# Side-chain replacements in a nanobody against an anti-sigma factor antagonist

The target was an anti-sigma factor antagonist, or possibly one domain of it, from a candidate division KSB1 bacterium. The site was a largely helical surface bordered by loops, with hydrophobic side chains lying among charged ones.

Target sequence: MQLIANTAEGITTLNLHGKLDSFTSNRLQEELLGLLVEGARKVIVDFSQVDYISSAGIRVFYVAAQRLEEISGRMVFCALPPHVKKIFDIVDMSSEFKIFATPGEAFRHLREEVS

Starting nanobody sequence: QVQLVESGGGLVQAGGSLRLSCAASGNIRRFKTMGWYRQTPGSQRELVATIIMIPGIEAGNTNYVDSVKGRFTISGDNAKNTVYLQMSSLKPEDTAVYYCNLQEGNFKYRTREEYWGQGTQVTVSS

Predicted starting complex, target first:
């Protein structure tokens, strides 16, 4: 599992690669929360390169989202492959988060949003 | 509207154990963080433990204040919207009113709601 972060215009895009499972979720959580400590506030999570996500991986994004709300930030998702979309549907994640088809749409949304 | 009902408090000797439970009822959202706080007279409420509860996946991502790590365990039952606090190796300084807390929100619309129980007394005698 690899996380690549790029920030432009105060918006941080996280490109996740590989498997988000019980073995990798602790490291993912540490890296993600570390970005928040370093100042990330508007966050896009791009799932286009994610091979697998487990319940432990799902909970990481809830932890991060709750932390972002505490510091007036926000998190959106984009580019869900079909297998990731299936687990998101099971937990009804689209009712709790904004999800975009592409990172460009997510970026435009966050840039234009008055927080 | 959400209501929280605590139970399981009481008097126990130092070194003893108690199990608190908190059942949530009413119009509860799917995502929630439930947990326990405690308060002594003249002090602010202190976080004790929290857990993330999402129906469809197991409850997890527990968090504890340092003073209870290794002694207290929080767990959740999504089907019953119930959270438990197993307290072991109790000390006189654990004496407090313990309050159940439920925080729910929606990250899509950025809404947040917080609910508290009435509290249950835990008294640890030396």
């Amino acid at each position: 599992m690899q996380l690549i972060a790029n920030t432009a215009e105060g918006i941080t895009t996280l490109n996740l690669h590989g498997k988000l499972d019980s073995f990798t979720s602790n490291r993912l959580q540490e890296e993600l929360l570390g970005l928040l400590v370093e100042g990330a506030r508007k966050v896009i999570v791009d799932f286009s390169q994610v091979d697998y996500i487990s319940s432990a991986g799902i909970r990481v994004f809830y932890v991060a989202a709750q932390r972002l709300e505490e510091i007036s930030g926000r998190m959106v998702f984009c580019a869900l492959p079909p297998h990731v979309k299936k687990i998101f549907d099971i937990v009804d994640m689209s009712s709790e988060f904004k999800i975009f088809a592409t990172p460009g749409e997510a970026f435009r949304h966050l840039r234009e949003e008055v927080s | 509207q959400v209501q929280l009902v605590e139970s399981g408090g009481g008097l126990v000797q130092a070194g003893g154990s108690l199990r608190l439970s908190c059942a949530a009822s009413g119009n509860i959202r799917r995502f929630k963080t439930m947990g326990w706080y405690r308060q002594t007279p003249g002090s602010q409420r202190e976080l004790v433990a929290t857990i993330i509860m999402i129906p469809g996946i197991e409850a997890g991502n527990t968090n504890y204040v340092d003073s209870v790590k290794g002694r207290f365990t929080i767990s959740g039952d999504n089907a019953k919207n119930t959270v438990y606090l197993q307290m072991s190796s109790l000390k006189p300084e654990d004496t407090a009113v313990y309050y159940c807390n439920l925080q729910e929100g929606n990250f899509k619309y950025r809404t947040r709601e917080e609910y508290w129980g009435q509290g249950t007394q835990v008294t640890v005698s030396s």

All structures and effects on binding were computed, and none was measured. Residues were numbered sequentially along each chain, without an antibody numbering scheme. Each variant was made from, and compared with, the working design, meaning the best design up to that point.

## K108S

The binder's K108, in CDR3, lay against the target's F97 and K98 and formed a backbone-to-backbone hydrogen bond with E96. With serine there, the nanobody was expected to be a far weaker binder. No reliable pose emerged, but the loss suggested that the long side chain helped hold the backbone pairing in place.

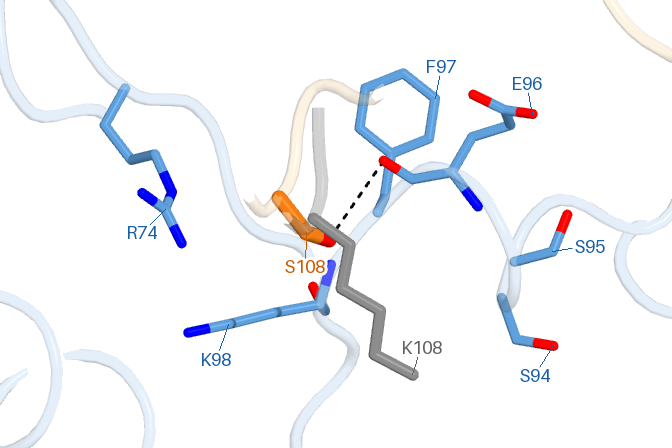
K108S beside target residues E96, F97 and K98, with the old side chain in gray, the new one in orange and the target in blue. Throughout, dashed lines are the polar contacts of just the one model drawn; the description keeps to bonds found in a majority of the models.

## F107E

The neighboring F107 contacted the target's Y62, A65, Q66, E69 and F97, and also paired with the E96 backbone. A much weaker binder was expected from the glutamate variant, which could not be placed with confidence. A carboxylate was probably ill suited to a partly hydrophobic pocket flanked by acidic residues.

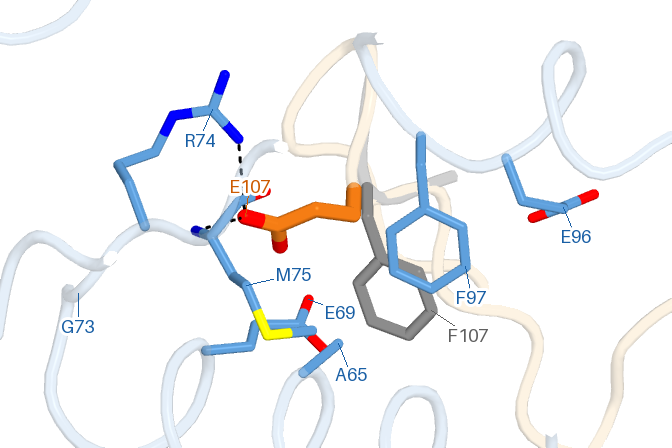
F107E with target residues A65, E69, E96 and F97.

## F31I

In CDR1, F31 rested on the target's Y62. Isoleucine left expected binding about the same and was not kept. It touched Y62, D92, M93 and E96, but losses elsewhere, including the hydrogen bond from binder R30 to the target's V91 backbone, may have offset these gains.

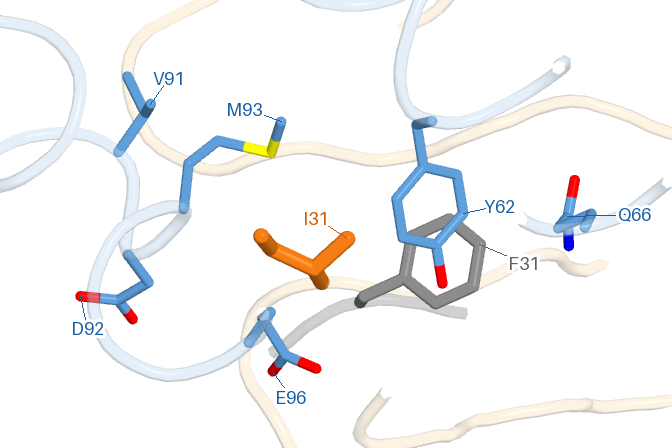
F31I near target residues Y62, D92, M93 and E96.

## R112V

R112 of CDR3 only grazed the target's E69 and E70. The valine variant was expected to be a weaker binder and gave no dependable pose. Such slight contacts did not explain the result, although longer-range attraction to the glutamates might have mattered.

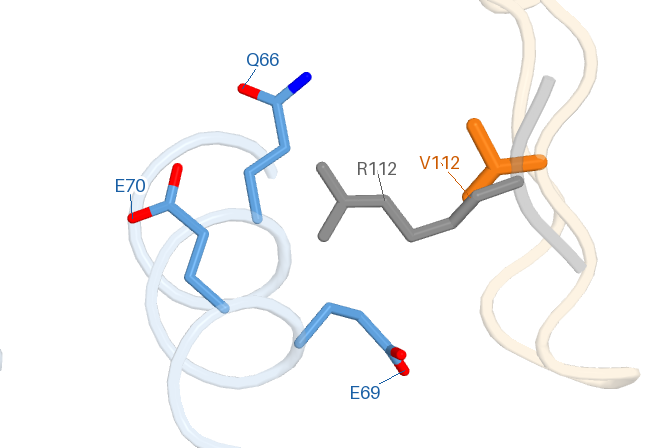
R112V with target residues Q66, E69 and E70.

## I57M/E58Y/F107H

In CDR2, I57 touched the target's S55 and I58, and the E58 backbone hydrogen-bonded to target R59, while F107 occupied its pocket. Together, the replacements were expected to yield a weaker binder.

M57 added a contact with target V91, and Y58 made no lasting contact. H107 shifted toward the target's R74 and M75, giving up Y62, Q66 and the E96 pairing. That shift was a plausible cause, but no replacement was tested alone.

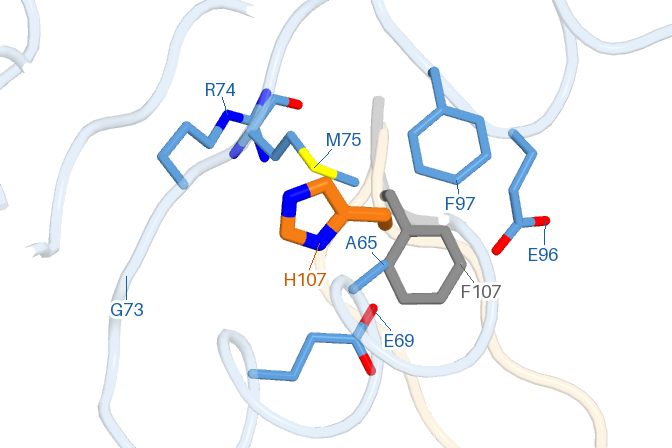
F107H among target residues A65, E69, R74, M75 and F97.

## A59E

The binder's A59, in CDR2, scarcely reached the target's R59. Glutamate was expected to make neither a stronger nor a weaker binder and was not carried forward. It formed a salt bridge and a backbone hydrogen bond with R59, perhaps balanced by the cost of shedding water or by binder R30 losing its contacts.

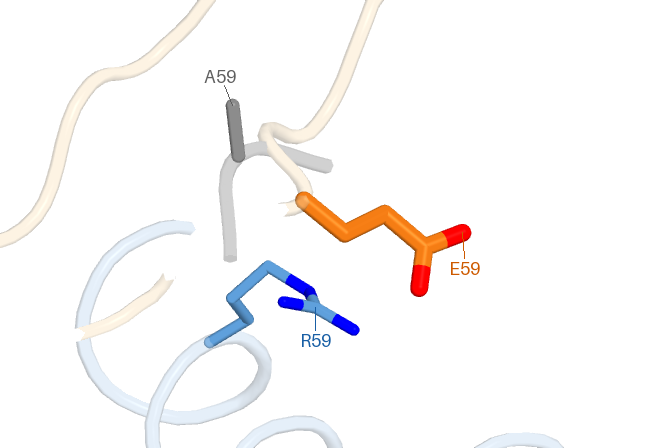
A59E beside the target's R59.

## R110S

R110 in CDR3 formed a salt bridge with the target's E69 but also lay against the like-charged R74. Expected binding was essentially unchanged with serine, so arginine stayed. S110 hydrogen-bonded to R74, and binder R112 took over the bridge to E69, which probably compensated.

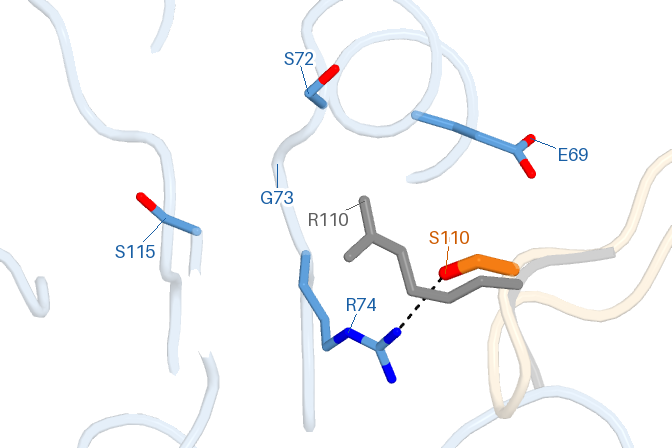
R110S with target residues E69 and R74.

## F107W

Tryptophan replaced the binder phenylalanine that lay among the target's Y62, A65, Q66, E69 and F97. This variant was expected to be a weaker binder. W107 kept the E96 pairing but lost Q66 and E69, suggesting that the larger ring could not settle in the same way.

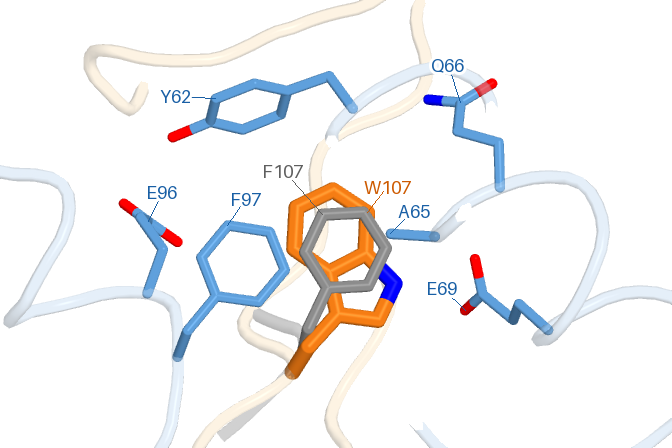
F107W among target residues Y62, A65, Q66 and F97.

## G105R

G105 in CDR3 had only a glancing contact with the target's E96. With arginine, a stronger binder was expected, and the variant became the working design. R105 lay along the target's Q66 and E69 and formed salt bridges with E69 and E70. Engaging this acidic pair apparently outweighed the loss of the E69 contacts made by binder F107 and R110.

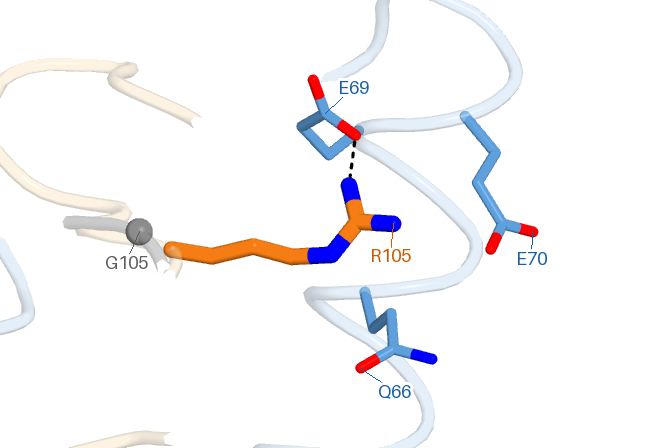
G105R with target residues Q66, E69 and E70.

## F107M

In the new working design, F107 touched the target's Y62, A65, Q66 and F97. Methionine was expected to make the nanobody a weaker binder. It preserved the backbone pairing and most of the packing but lost Y62, so a flexible chain seemed a poor substitute for the flat ring.

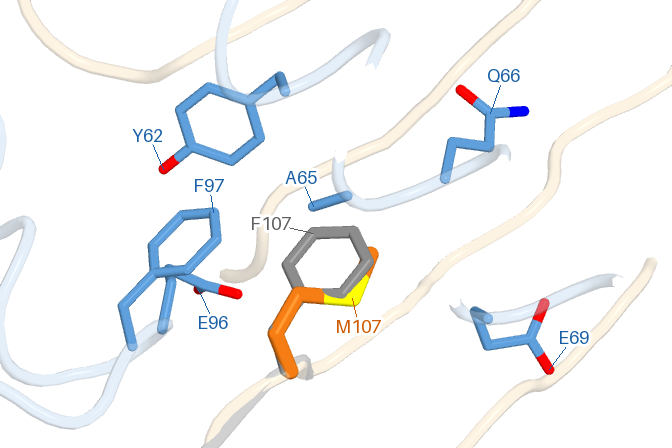
F107M among target residues Y62, A65, Q66 and F97.

## P55F/F107R/R110I

P55 in CDR2 brushed the target's V91, F107 filled its pocket, and R110 lay against target R74. The combined variant was expected to be a far weaker binder, and no trustworthy pose was obtained. A charge in the phenylalanine pocket was a likely liability, though the other replacements could have contributed.

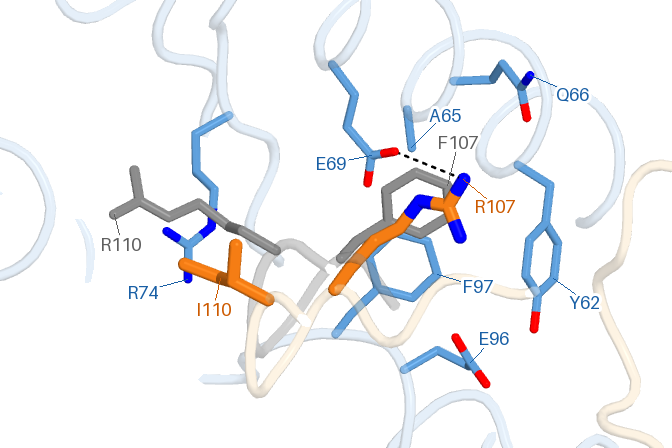
F107R and R110I with target residues Y62, E69, R74 and F97.

## I54H

I54 in CDR2 leaned on the target's Y62. The histidine variant was expected to bind about equally well and was not retained. H54 kept Y62, touched target V91 and hydrogen-bonded to its backbone. Binder R30 lost its own bond to that backbone, so the exchange may have been even.

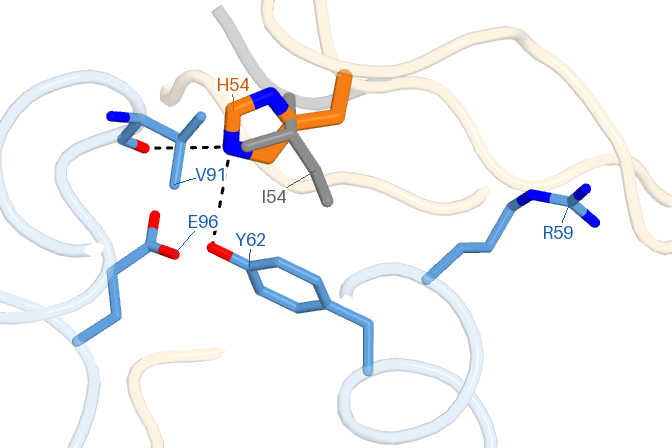
I54H near target residues Y62 and V91.

## F31R/F107I/K108R

Binder F31 and F107 both touched the target's Y62, while K108 lay along E96, F97 and K98 and bonded to the S94 and E96 backbones. Replacing all three was expected to produce a much weaker binder. Without a credible pose the cause remained uncertain, although disruption at positions 107 and 108 would fit their earlier sensitivity.

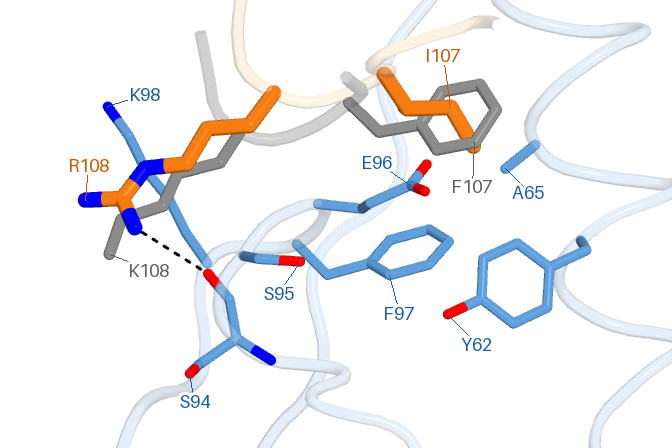
F107I and K108R with target residues Y62, E96, F97 and K98.

## I54V

Valine shortened the binder's I54, which rested on target Y62, by one carbon. The result was expected to be a stronger binder, and I54V joined G105R in the working design. V54 touched Y62 and V91, while binder R30 lost its bond to V91. Histidine had also reached V91 without benefit, so the compact shape of valine may have mattered more than that contact.

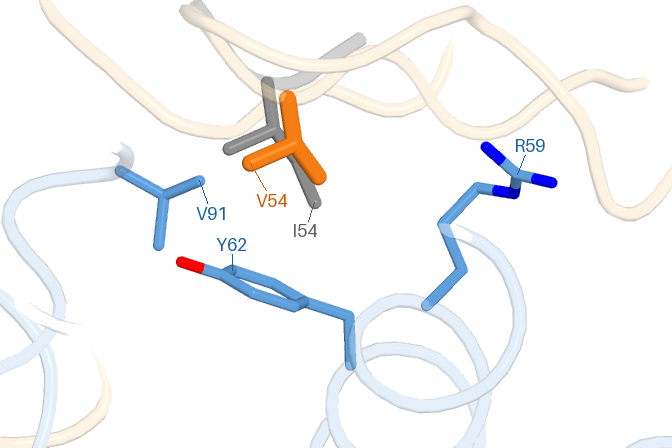
I54V near target residues R59, Y62 and V91.

## R30K/I52M/T111I

R30 in CDR1 now only skimmed the target's D92, S95 and E96. I52 in CDR2 contacted target R59 and V63, and T111 in CDR3 lightly touched E69. This variant was expected to be a stronger binder, and all three replacements were carried forward.

K30 formed a salt bridge with D92, M52 lay against Y62 and V63, and I111 had no persistent contact. Binder R110 and R112 gained bridges to target E113 and E69, respectively, while framework N61 lost its hydrogen bonds to target Q29 and R59. Better charge pairing or packing could have been responsible, but the contributions were not separated.

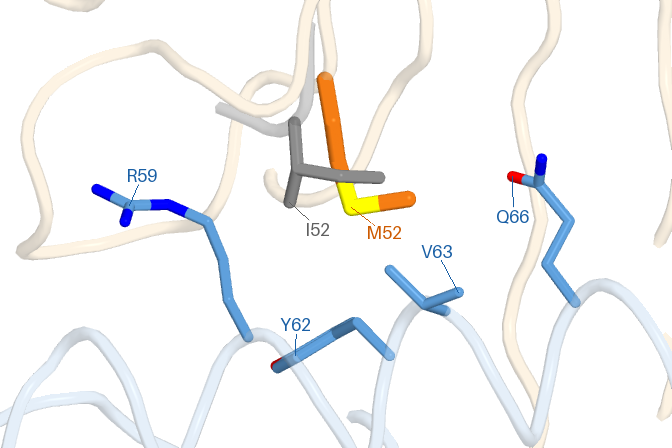
I52M with target residues R59, Y62, V63 and Q66.

## Q103V

Q103 in CDR3 had no sustained contact with the target. Valine was expected to give a stronger binder and entered the working design. It made no steady contact either; elsewhere, binder K30 gained packing against target D92, and K108 lost its bond to the target's S94 backbone. These changes did not clearly explain the gain, which may have arisen from the shape of the loop.

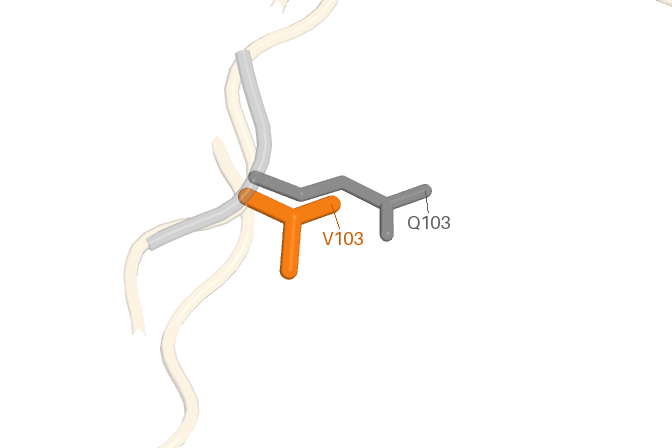
Q103V, with no target residue close enough to be drawn.

## R105N

Binder R105 hydrogen-bonded to the target's Q66 and formed salt bridges with E69 and E70. A weaker binder was expected with asparagine, so arginine remained. N105 hydrogen-bonded to Q66 and E69 but formed no salt bridges. As with glycine, the comparison pointed to the value of positive charge and reach.

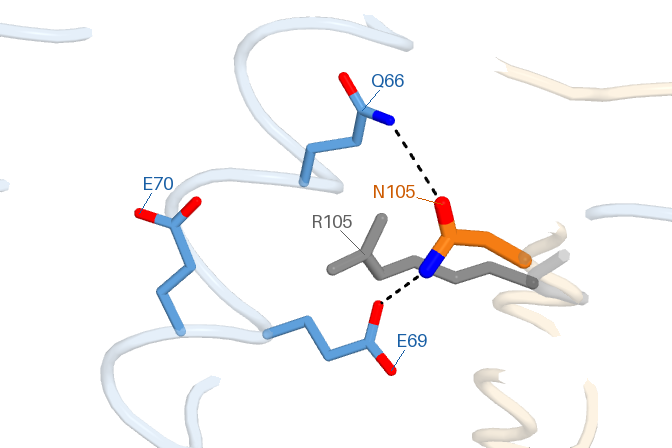
R105N with target residues Q66, E69 and E70.

## F31V

The binder's F31 still rested on target Y62. Valine made no appreciable difference to expected binding and was not adopted. V31 touched Y62 and E96, suggesting, as isoleucine had, that a smaller hydrophobic side chain sufficed here.

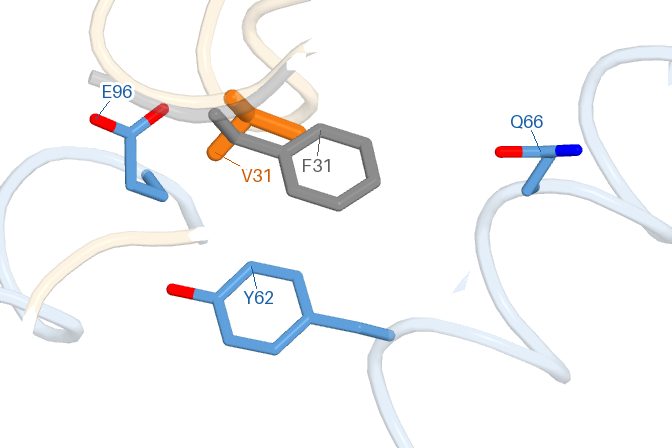
F31V near target residues Y62, Q66 and E96.

## The final design: R30K/I52M/I54V/Q103V/G105R/T111I

The best design overall carried these six replacements. It was expected to be a far stronger binder than the starting nanobody, and its interface was predicted with confidence.

Final sequence: QVQLVESGGGLVQAGGSLRLSCAASGNIRKFKTMGWYRQTPGSQRELVATIMMVPGIEAGNTNYVDSVKGRFTISGDNAKNTVYLQMSSLKPEDTAVYYCNLVERNFKYRIREEYWGQGTQVTVSS

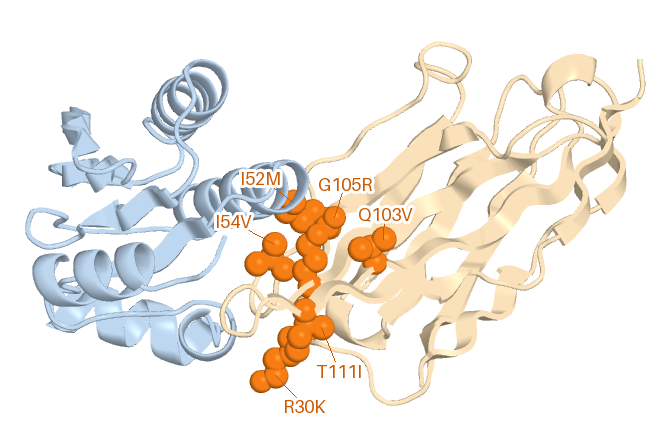
The final complex, with the target in pale blue, the binder in pale orange and the side chains that differ from the start as orange spheres.

The predictions favored an interface built around the binder's CDR3. Phenylalanine at 107 fitted among the target's Y62, A65, Q66 and F97, lysine at 108 lay along F97 and K98, and both paired with the E96 backbone. Arginine was preferred at binder positions 105 and 112, near the target's E69 and E70. Valine was favored at 54, against target Y62, and at 103, without direct contact. Binder K30, M52 and I111 were supported only as a group, while position 31 accepted smaller hydrophobic residues and 110 accepted serine.

The predictions argued against shortening the binder's K108 to serine, removing the positive charge at 105 or 112, and putting an acidic, larger or more flexible side chain at 107. Added polar contacts at binder positions 54 and 59 brought no predicted gain, whereas a long, positive side chain reaching the target's paired glutamates did.